The target is a bacterial PilT protein domain protein, or possibly one domain of it: MKLLLDTHIVLWWLGMPERLRPEVHRTIADSDNLVFFSAVNSWEIAIKVSLGKLPVLDLEEMHRDLEKDYIRPLPVLPEHTQALVDLPWLHKDPFDRLLLAQAQHEELTLVTRDEAILAYPVSLLQG

The starting nanobody, numbered sequentially along its chain, is: EVQLVESGGGVVQPGGSLRLSCVASRINFSILSMAWYRQTPGNQRDWLATITDFDFDSYADSVKGRFTVSRDNAKNTVYLQMNSLRPEDTALYYCRDRWFDYWGQGTLVTVSS

Predicted structure:
């Protein structure tokens, strides 16, 4: 499988793995799967830390820890932003919308627990 | 560890309105993404609405146009305004913190003549 992690899935993986469903944890850990985190994940965390909505995090250390677990960085490309134009307005969160657009364009399965995005025609793994 | 307490439930006639509140305590930071659910006896909890920490709201089709979620960050409180209530809206209503997966204990709404 080719997976893209939602932001809170990234945080659970690193610091609260018990909140992941056991089968989802195994799927992310399986070396036969390609697993990505997005620059969108890092952007959302950085904004929320800077606004005092999340505790201070060392983002550079976070990125190194993900890569040590074979979770690869996925950059945001112009093609991903173009895909937003046709994405239905079922959900208004711009971070989630860009993740959905990346997952759709790159044919990735988005790992999330957000019920608000389950209606999108994107491959989803409920985390 | 976050604690969530719902309130504002009660008995209301069909077509009536109620406003539920969910107060979060023991938070070092502002409340994040919050959601409302409801449950009838013998059934799973049904998702109703979500509001993010940037005030982006989303709704289940069953309540769209009748229910409105909102937040007051100064009070660490999320609200569910329920209008045009129907007997099928009778349920136990819960709030949930999506980021840390905490649940409240619920507040009962009964819609009956």
């Amino acid at each position: 499988m080719k997976l893209l992690l939602d932001t809170h899935i990234v945080l659970w993986w690193l610091g609260m793995p018990e909140r992941l469903r056991p089968e989802v944890h195994r799927t992310i850990a399986d070396s036969d799967n390609l697993v990505f985190f997005s620059a969108v994940n890092s952007w959302e965390i950085a904004i929320k830390v800077s606004l005092g909505k999340l505790p201070v995090l060392d983002l550079e250390e976070m990125h190194r820890d993900l890569e040590k677990d074979y979770i690869r960085p996925l950059p945001v490309l112009p093609e991903h932003t173009q895909a937003l134009v046709d994405l239905p307005w079922l959900h208004k969160d711009p971070f989630d919308r860009l993740l959905l657009a990346q997952a759709q364009h790159e044919e990735l399965t988005l790992v999330t627990r957000d019920e608000a995005i389950l209606a999108y025609p994107v491959s989803l793994l409920q985390g | 560890e976050v604690q969530l307490v719902e309130s504002g439930g009660g008995v209301v006639q069909p077509g009536g309105s109620l406003r539920l509140s969910c107060v979060a305590s023991r938070i070092n930071f502002s409340i994040l993404s919050m959601a409302w659910y409801r449950q009838t006896p013998g059934n799973q909890r049904d998702w109703l609405a979500t509001i993010t920490d940037f005030d982006f709201d989303s709704y289940a089709d069953s309540v769209k146009g009748r229910f409105t979620v909102s937040r007051d960050n100064a009070k660490n409180t999320v609200y569910l305004q329920m209008n045009s209530l129907r007997p099928e809206d009778t349920a136990l209503y819960y709030c949930r913190d999506r980021w840390f997966d905490y649940w409240g204990q619920g507040t009962l709404v009964t819609v009956s003549s």

All structures and binding effects described here are inferred by computation, and none has been observed experimentally.

The first step, D55G in CDR2, leaves predicted binding about level. Neither aspartate nor glycine holds a steady contact, so this side chain seems dispensable, although CDR1 shifts its contacts along target residues K53 to P55. The starting design remains the template, the best design so far.

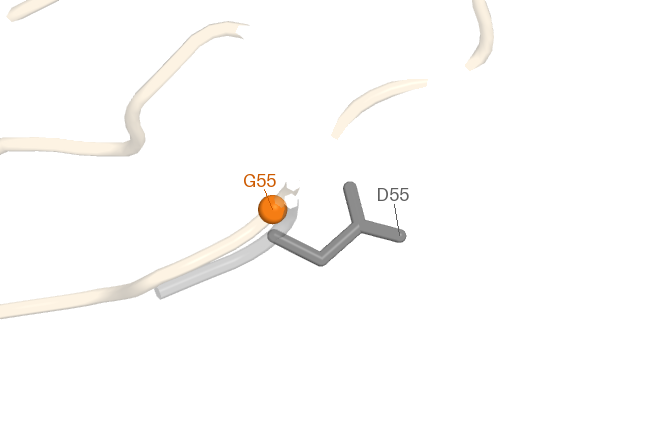
D55G, with no target residue near enough to draw; close-ups show old side chains in gray, new ones in orange and target residues in blue. Each close-up shows one of several predicted models, with close polar atoms joined by dashes; the description keeps to bonds found in a majority of the models.

Next door, F54R underperforms in silico. The phenylalanine rests against target L51 and F95, whereas the arginine variant cannot be placed reliably. A positive charge probably suits neither this hydrophobic patch nor the target lysines beside it.

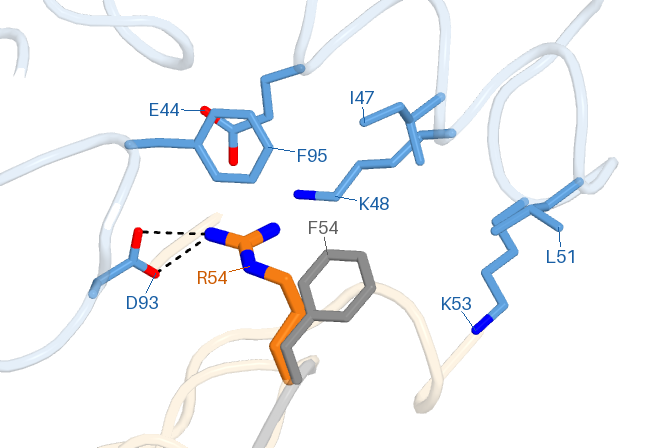
F54R among target residues including K48, L51, K53 and F95.

Together, D53V, D101N and Y102H give a predicted loss. In the template, D53 of CDR2 forms salt bridges with target K48 and K53, D101 of CDR3 pairs with target R113, and Y102 only grazes target R19. The variant's position is uncertain. Removing the acids is the likely cause, though the blame cannot be divided.

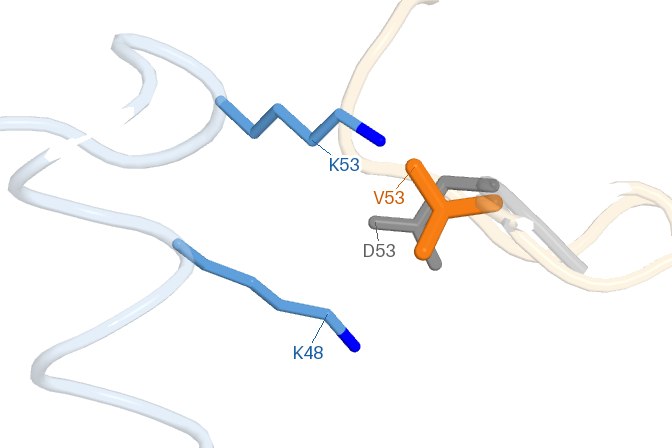
D53V beside target K48 and K53, overlaid on the template's pose.

With F29Y, D53K and Y102R, the predicted effect is negative. F29 in CDR1 ordinarily lies along target K53, L54 and P55, but no dependable arrangement emerges here. D53K would put a positive charge against the target's lysines, and Y102R another near its R19. Repulsion is plausible, but no substitution is isolated.

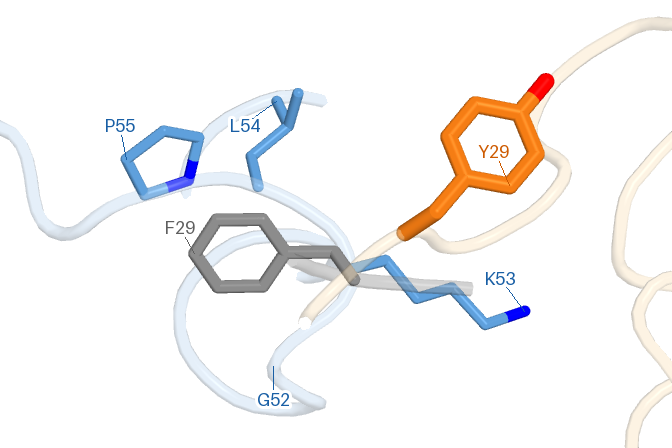
F29Y near target G52, K53, L54 and P55, superimposed on the template's pose.

D101W alone makes the nanobody less likely to bind, by the model. An indole cannot replace the salt bridge to target R113, and the binding mode becomes unclear. Either lost charge or added bulk could be responsible.

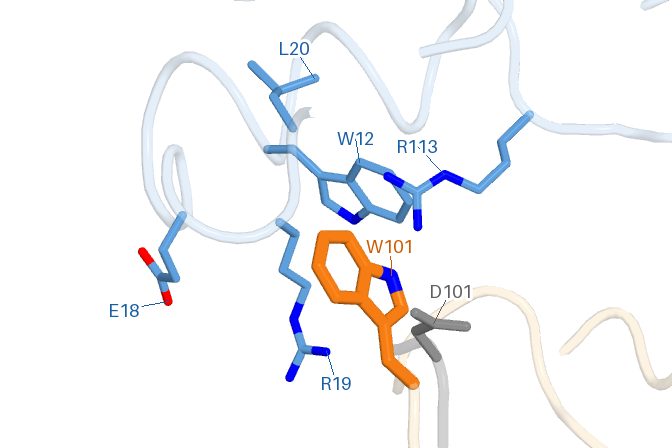
D101W with target residues including W12, R19 and R113, laid onto the template's pose.

D101E has an essentially neutral predicted effect. Glutamate keeps the salt bridge and packs against target W12 and R113, while the binder's F29 loses touch with target L54. A longer acid is tolerated here, but the template keeps aspartate.

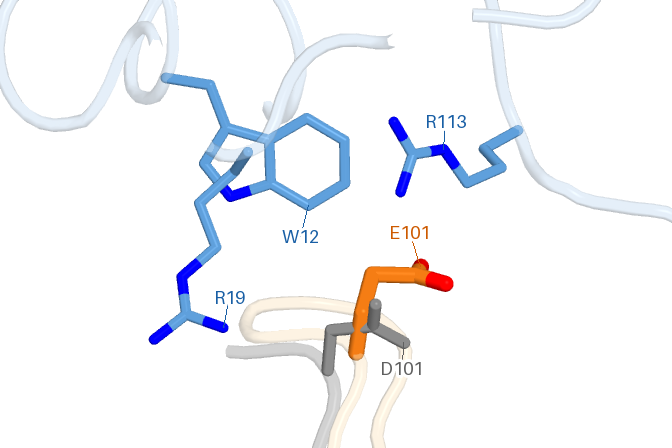
D101E beside target W12, R19 and R113.

D101S brings a predicted loss. Serine is small and uncharged, and the complex is again poorly defined. Since both small and large neutral residues fall short while glutamate holds level, the negative charge facing target R113 appears to be what matters.

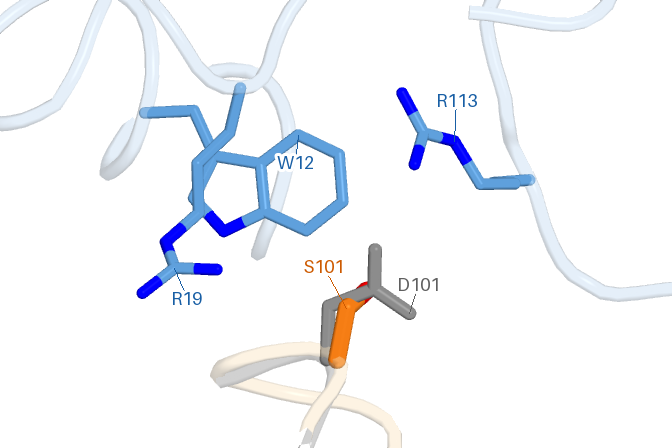
D101S near target W12, R19 and R113, overlaid on the template's pose.

Back in CDR2, F54H underperforms in silico. Histidine keeps a flat ring but is more polar, and no convincing placement results. Taken with the arginine variant, this suggests that target L51 and F95 prefer a hydrophobic partner.

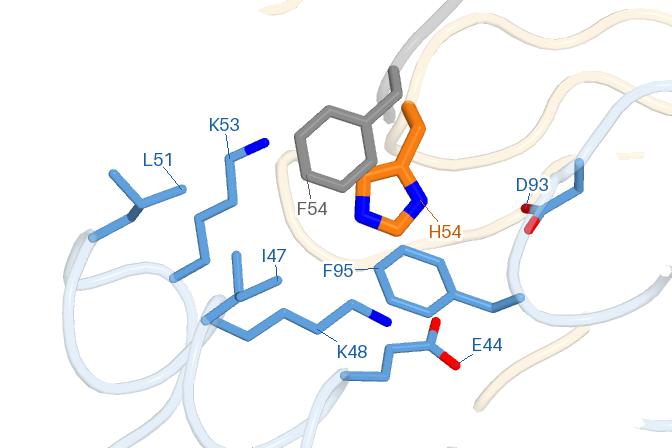
F54H with target residues including K48, L51 and F95.

S30V in CDR1 makes little difference to predicted binding. The serine only brushes target K53 and the valine makes no lasting contact, so little is at stake. The template is unchanged.

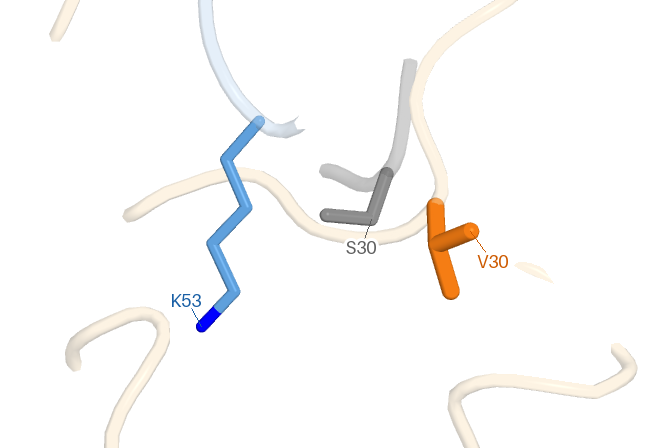
S30V next to target K53.

For T52H in CDR2, the predicted effect is negative. The compact threonine sits against target D93, and with histidine the model finds no reliable fit. The larger ring may crowd the target loop carrying that aspartate.

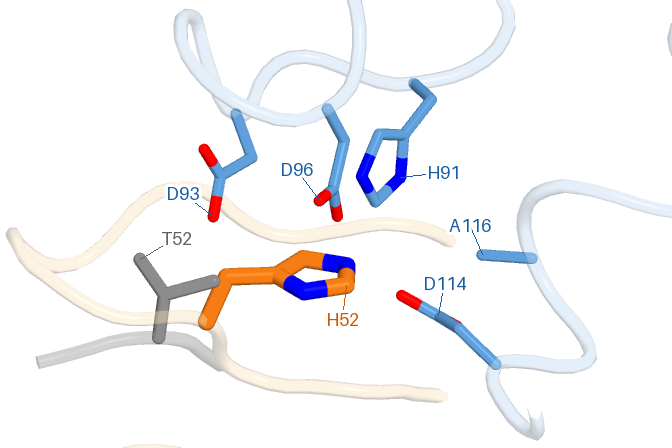
T52H near target H91, D93, D96, D114 and A116.

Combining F29H, F56W and R96Y yields a predicted gain, and this becomes the template. H29 keeps target P55 from the phenylalanine's broader footprint. In CDR2, W56 offers a larger ring to the same target stretch, K92, D93 and P94. In CDR3, R96 had paired with target E115 but lay close to the like-charged R113; Y96 gives up both, lightly touching target W12 and R113.

Elsewhere, the binder's S30 gains a main-chain hydrogen bond with target K53 and D101 reaches target R19, while F54 leaves target F95 and F100 loses its hydrogen bond to R19. Relieved repulsion and better aromatic packing are both reasonable explanations, but no single substitution can take the credit.

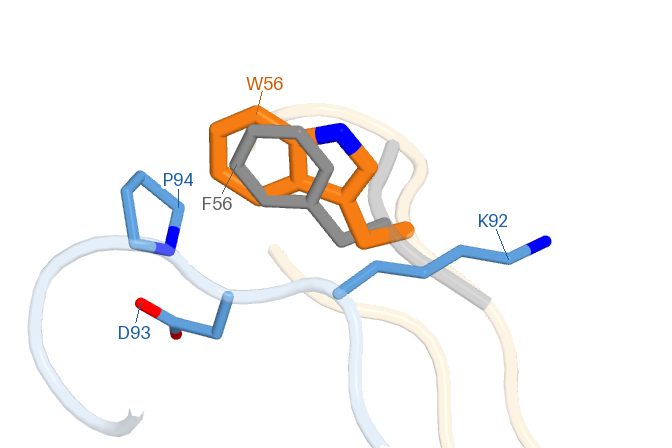
F56W against target K92, D93 and P94.

S30T, W56L and D101V together produce a large predicted loss, with no trustworthy pose. S30T adds a branch beside the main-chain bond to target K53, and W56L removes the ring lying on target K92 to P94. D101V deletes an acid that now bridges target R19 and R113. Earlier steps make that the leading suspect, though the others may contribute.

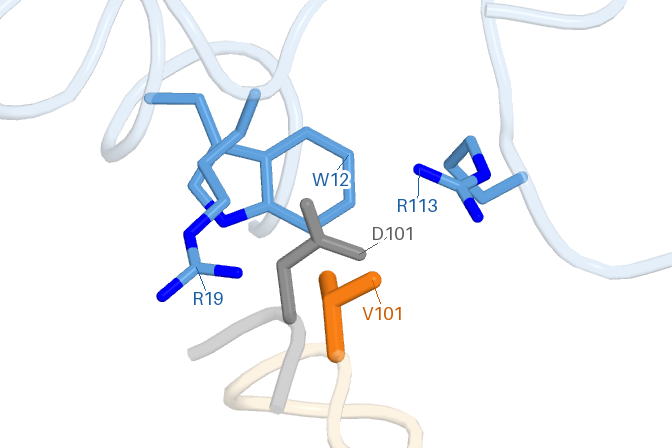
D101V with target W12, R19 and R113.

S33K in CDR1 outperforms the template in silico and is carried forward. Serine had no steady partner, whereas lysine reaches an acidic cluster and forms salt bridges with target D93, D96 and D114. The binder's R98 gives up its own bridge to D114, gaining contact with target H8 and the backbone of R113, and L32 settles against target K48. Supplying a countercharge to the cluster most likely explains the gain.

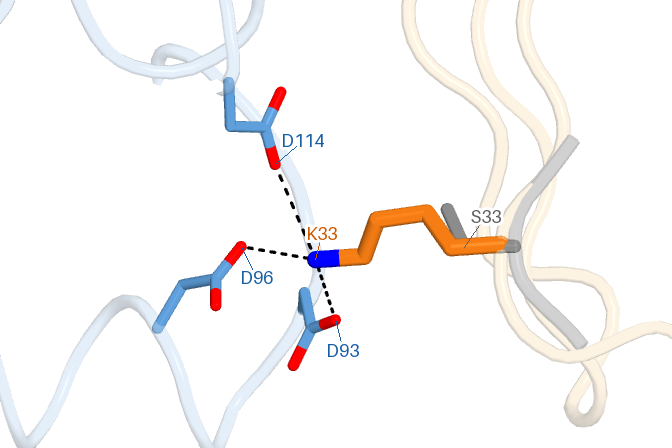
S33K with target D93, D96 and D114.

On this template, D101E is far less likely to bind, by the model. Aspartate here engages target R19 through packing, a backbone hydrogen bond and a salt bridge, besides pairing with R113. Glutamate keeps target R113 and W12 but loses R19, whose hydrogen bond passes to the binder's F100. H29 and R98 also lose contacts with target L54 and H8, respectively. The same substitution was neutral before D101 engaged R19, so length seems to matter once the acid serves both arginines.

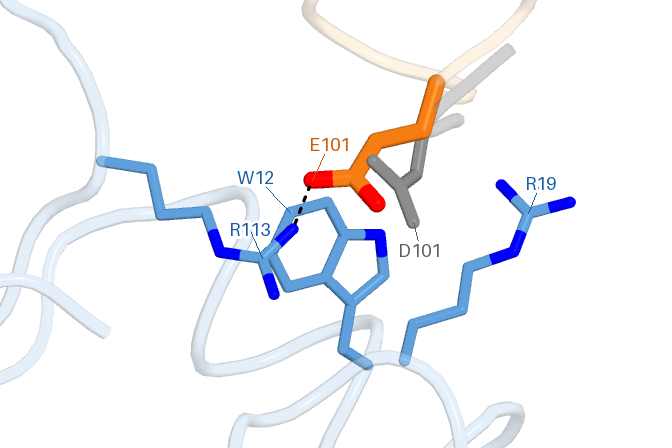
D101E among target W12, R19 and R113.

T52N, D53R and Y102F incur a large predicted loss and leave the binding mode unresolved. T52 and Y102 make only glancing contact with target D93 and R19, respectively, while D53R reverses the charge facing target K48 and K53. Every variant replacing D53 has fared worse, which suggests that the acid matters, although it has never been changed alone.

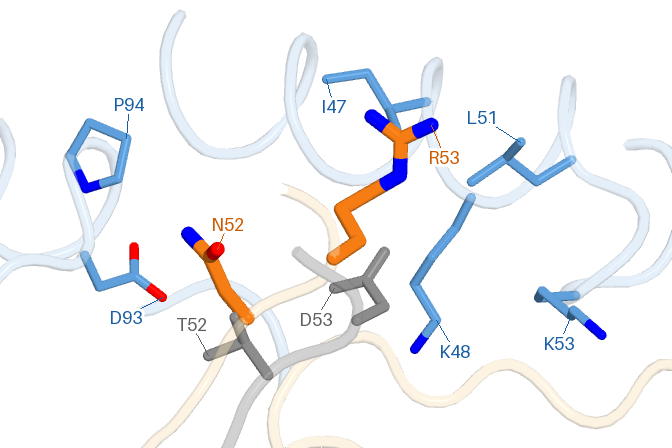
D53R and T52N near target residues including K48, K53 and D93.

The predicted effect of R98T in CDR3 is positive, and it joins the template. Arginine had packed against target H8, R113 and D114, hydrogen-bonded to the R113 backbone and paired with E115. Threonine simply rests on D114, so the contacts do not explain the gain. Possibly, with the binder's K33 already serving the acidic cluster, a long cation near target R113 costs more than it returns.

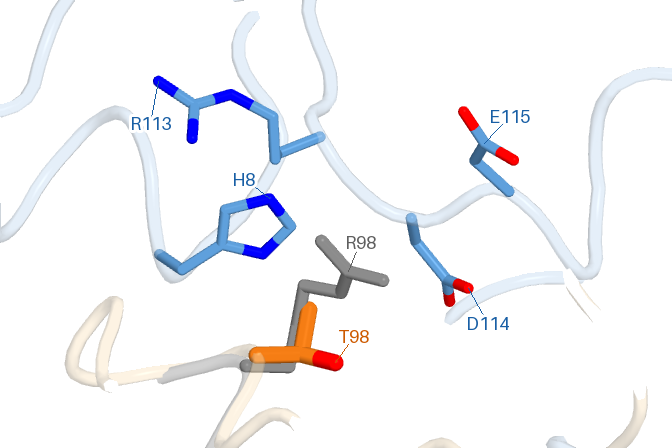
R98T beside target H8, R113, D114 and E115.

W99F in CDR3 underperforms by a wide margin in silico. Tryptophan spans target T7, H8 and L11 on one side and E44, K48 and L54 on the other. Phenylalanine keeps the first group and the backbone hydrogen bond to target W12, but loses the second. The binder's L32 trades target K48 for K53 and F100 picks up target M16, evidently without compensating. The smaller ring probably underfills the pocket, and tryptophan stays.

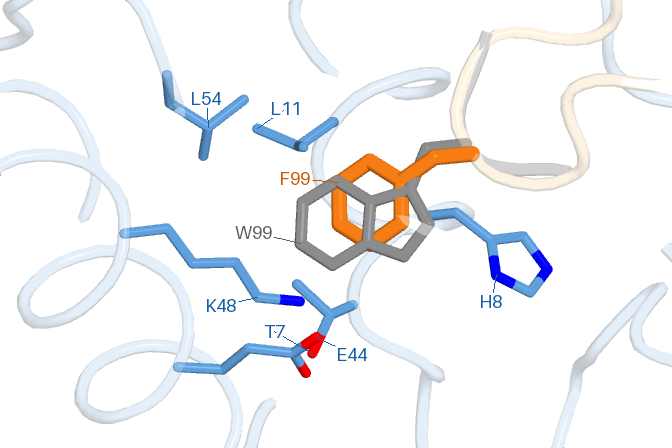
W99F among target T7, H8, L11, E44, K48 and L54.

The best design overall carries F29H, S33K, F56W, R96Y and R98T. It far outperforms the start in silico, and its interface is modelled with confidence: EVQLVESGGGVVQPGGSLRLSCVASRINHSILKMAWYRQTPGNQRDWLATITDFDWDSYADSVKGRFTVSRDNAKNTVYLQMNSLRPEDTALYYCYDTWFDYWGQGTLVTVSS

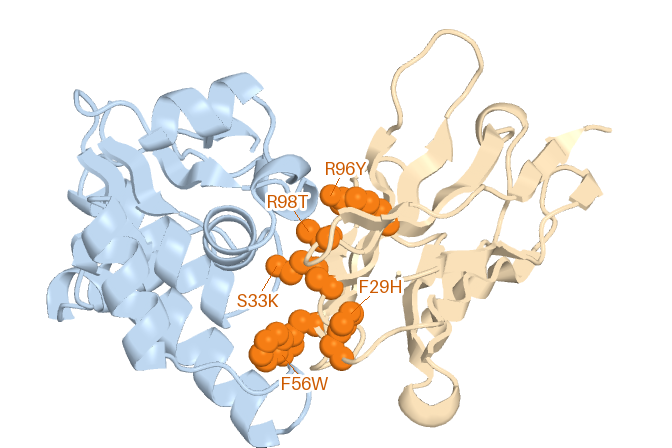
The final complex, with the target pale blue, the binder pale orange and side chains that differ from the start as orange spheres.

For this target, the predictions favor large hydrophobic rings surrounded by well-matched charges. The binder's W99 fills the pocket between target H8, L11, K48 and L54, F54 covers target L51, and W56 lies along target K92 to F95. Lysine at binder position 33 meets target D93, D96 and D114. Aspartate suits position 101, between target R19 and R113, and apparently position 53, facing target K48 and K53. The binder's D57 also pairs with target K92, and framework Y37 and W47 rest on target E115, though these go untested.

Near target R113, the model prefers a neutral threonine at 98, and tyrosine at 96 belongs to a favorable combination. The predictions argue against shrinking W99, putting polar or positive residues at 54, placing a bulky ring at 52, removing or reversing the charge at 53, and neutralizing D101 or lengthening it once it engages both arginines.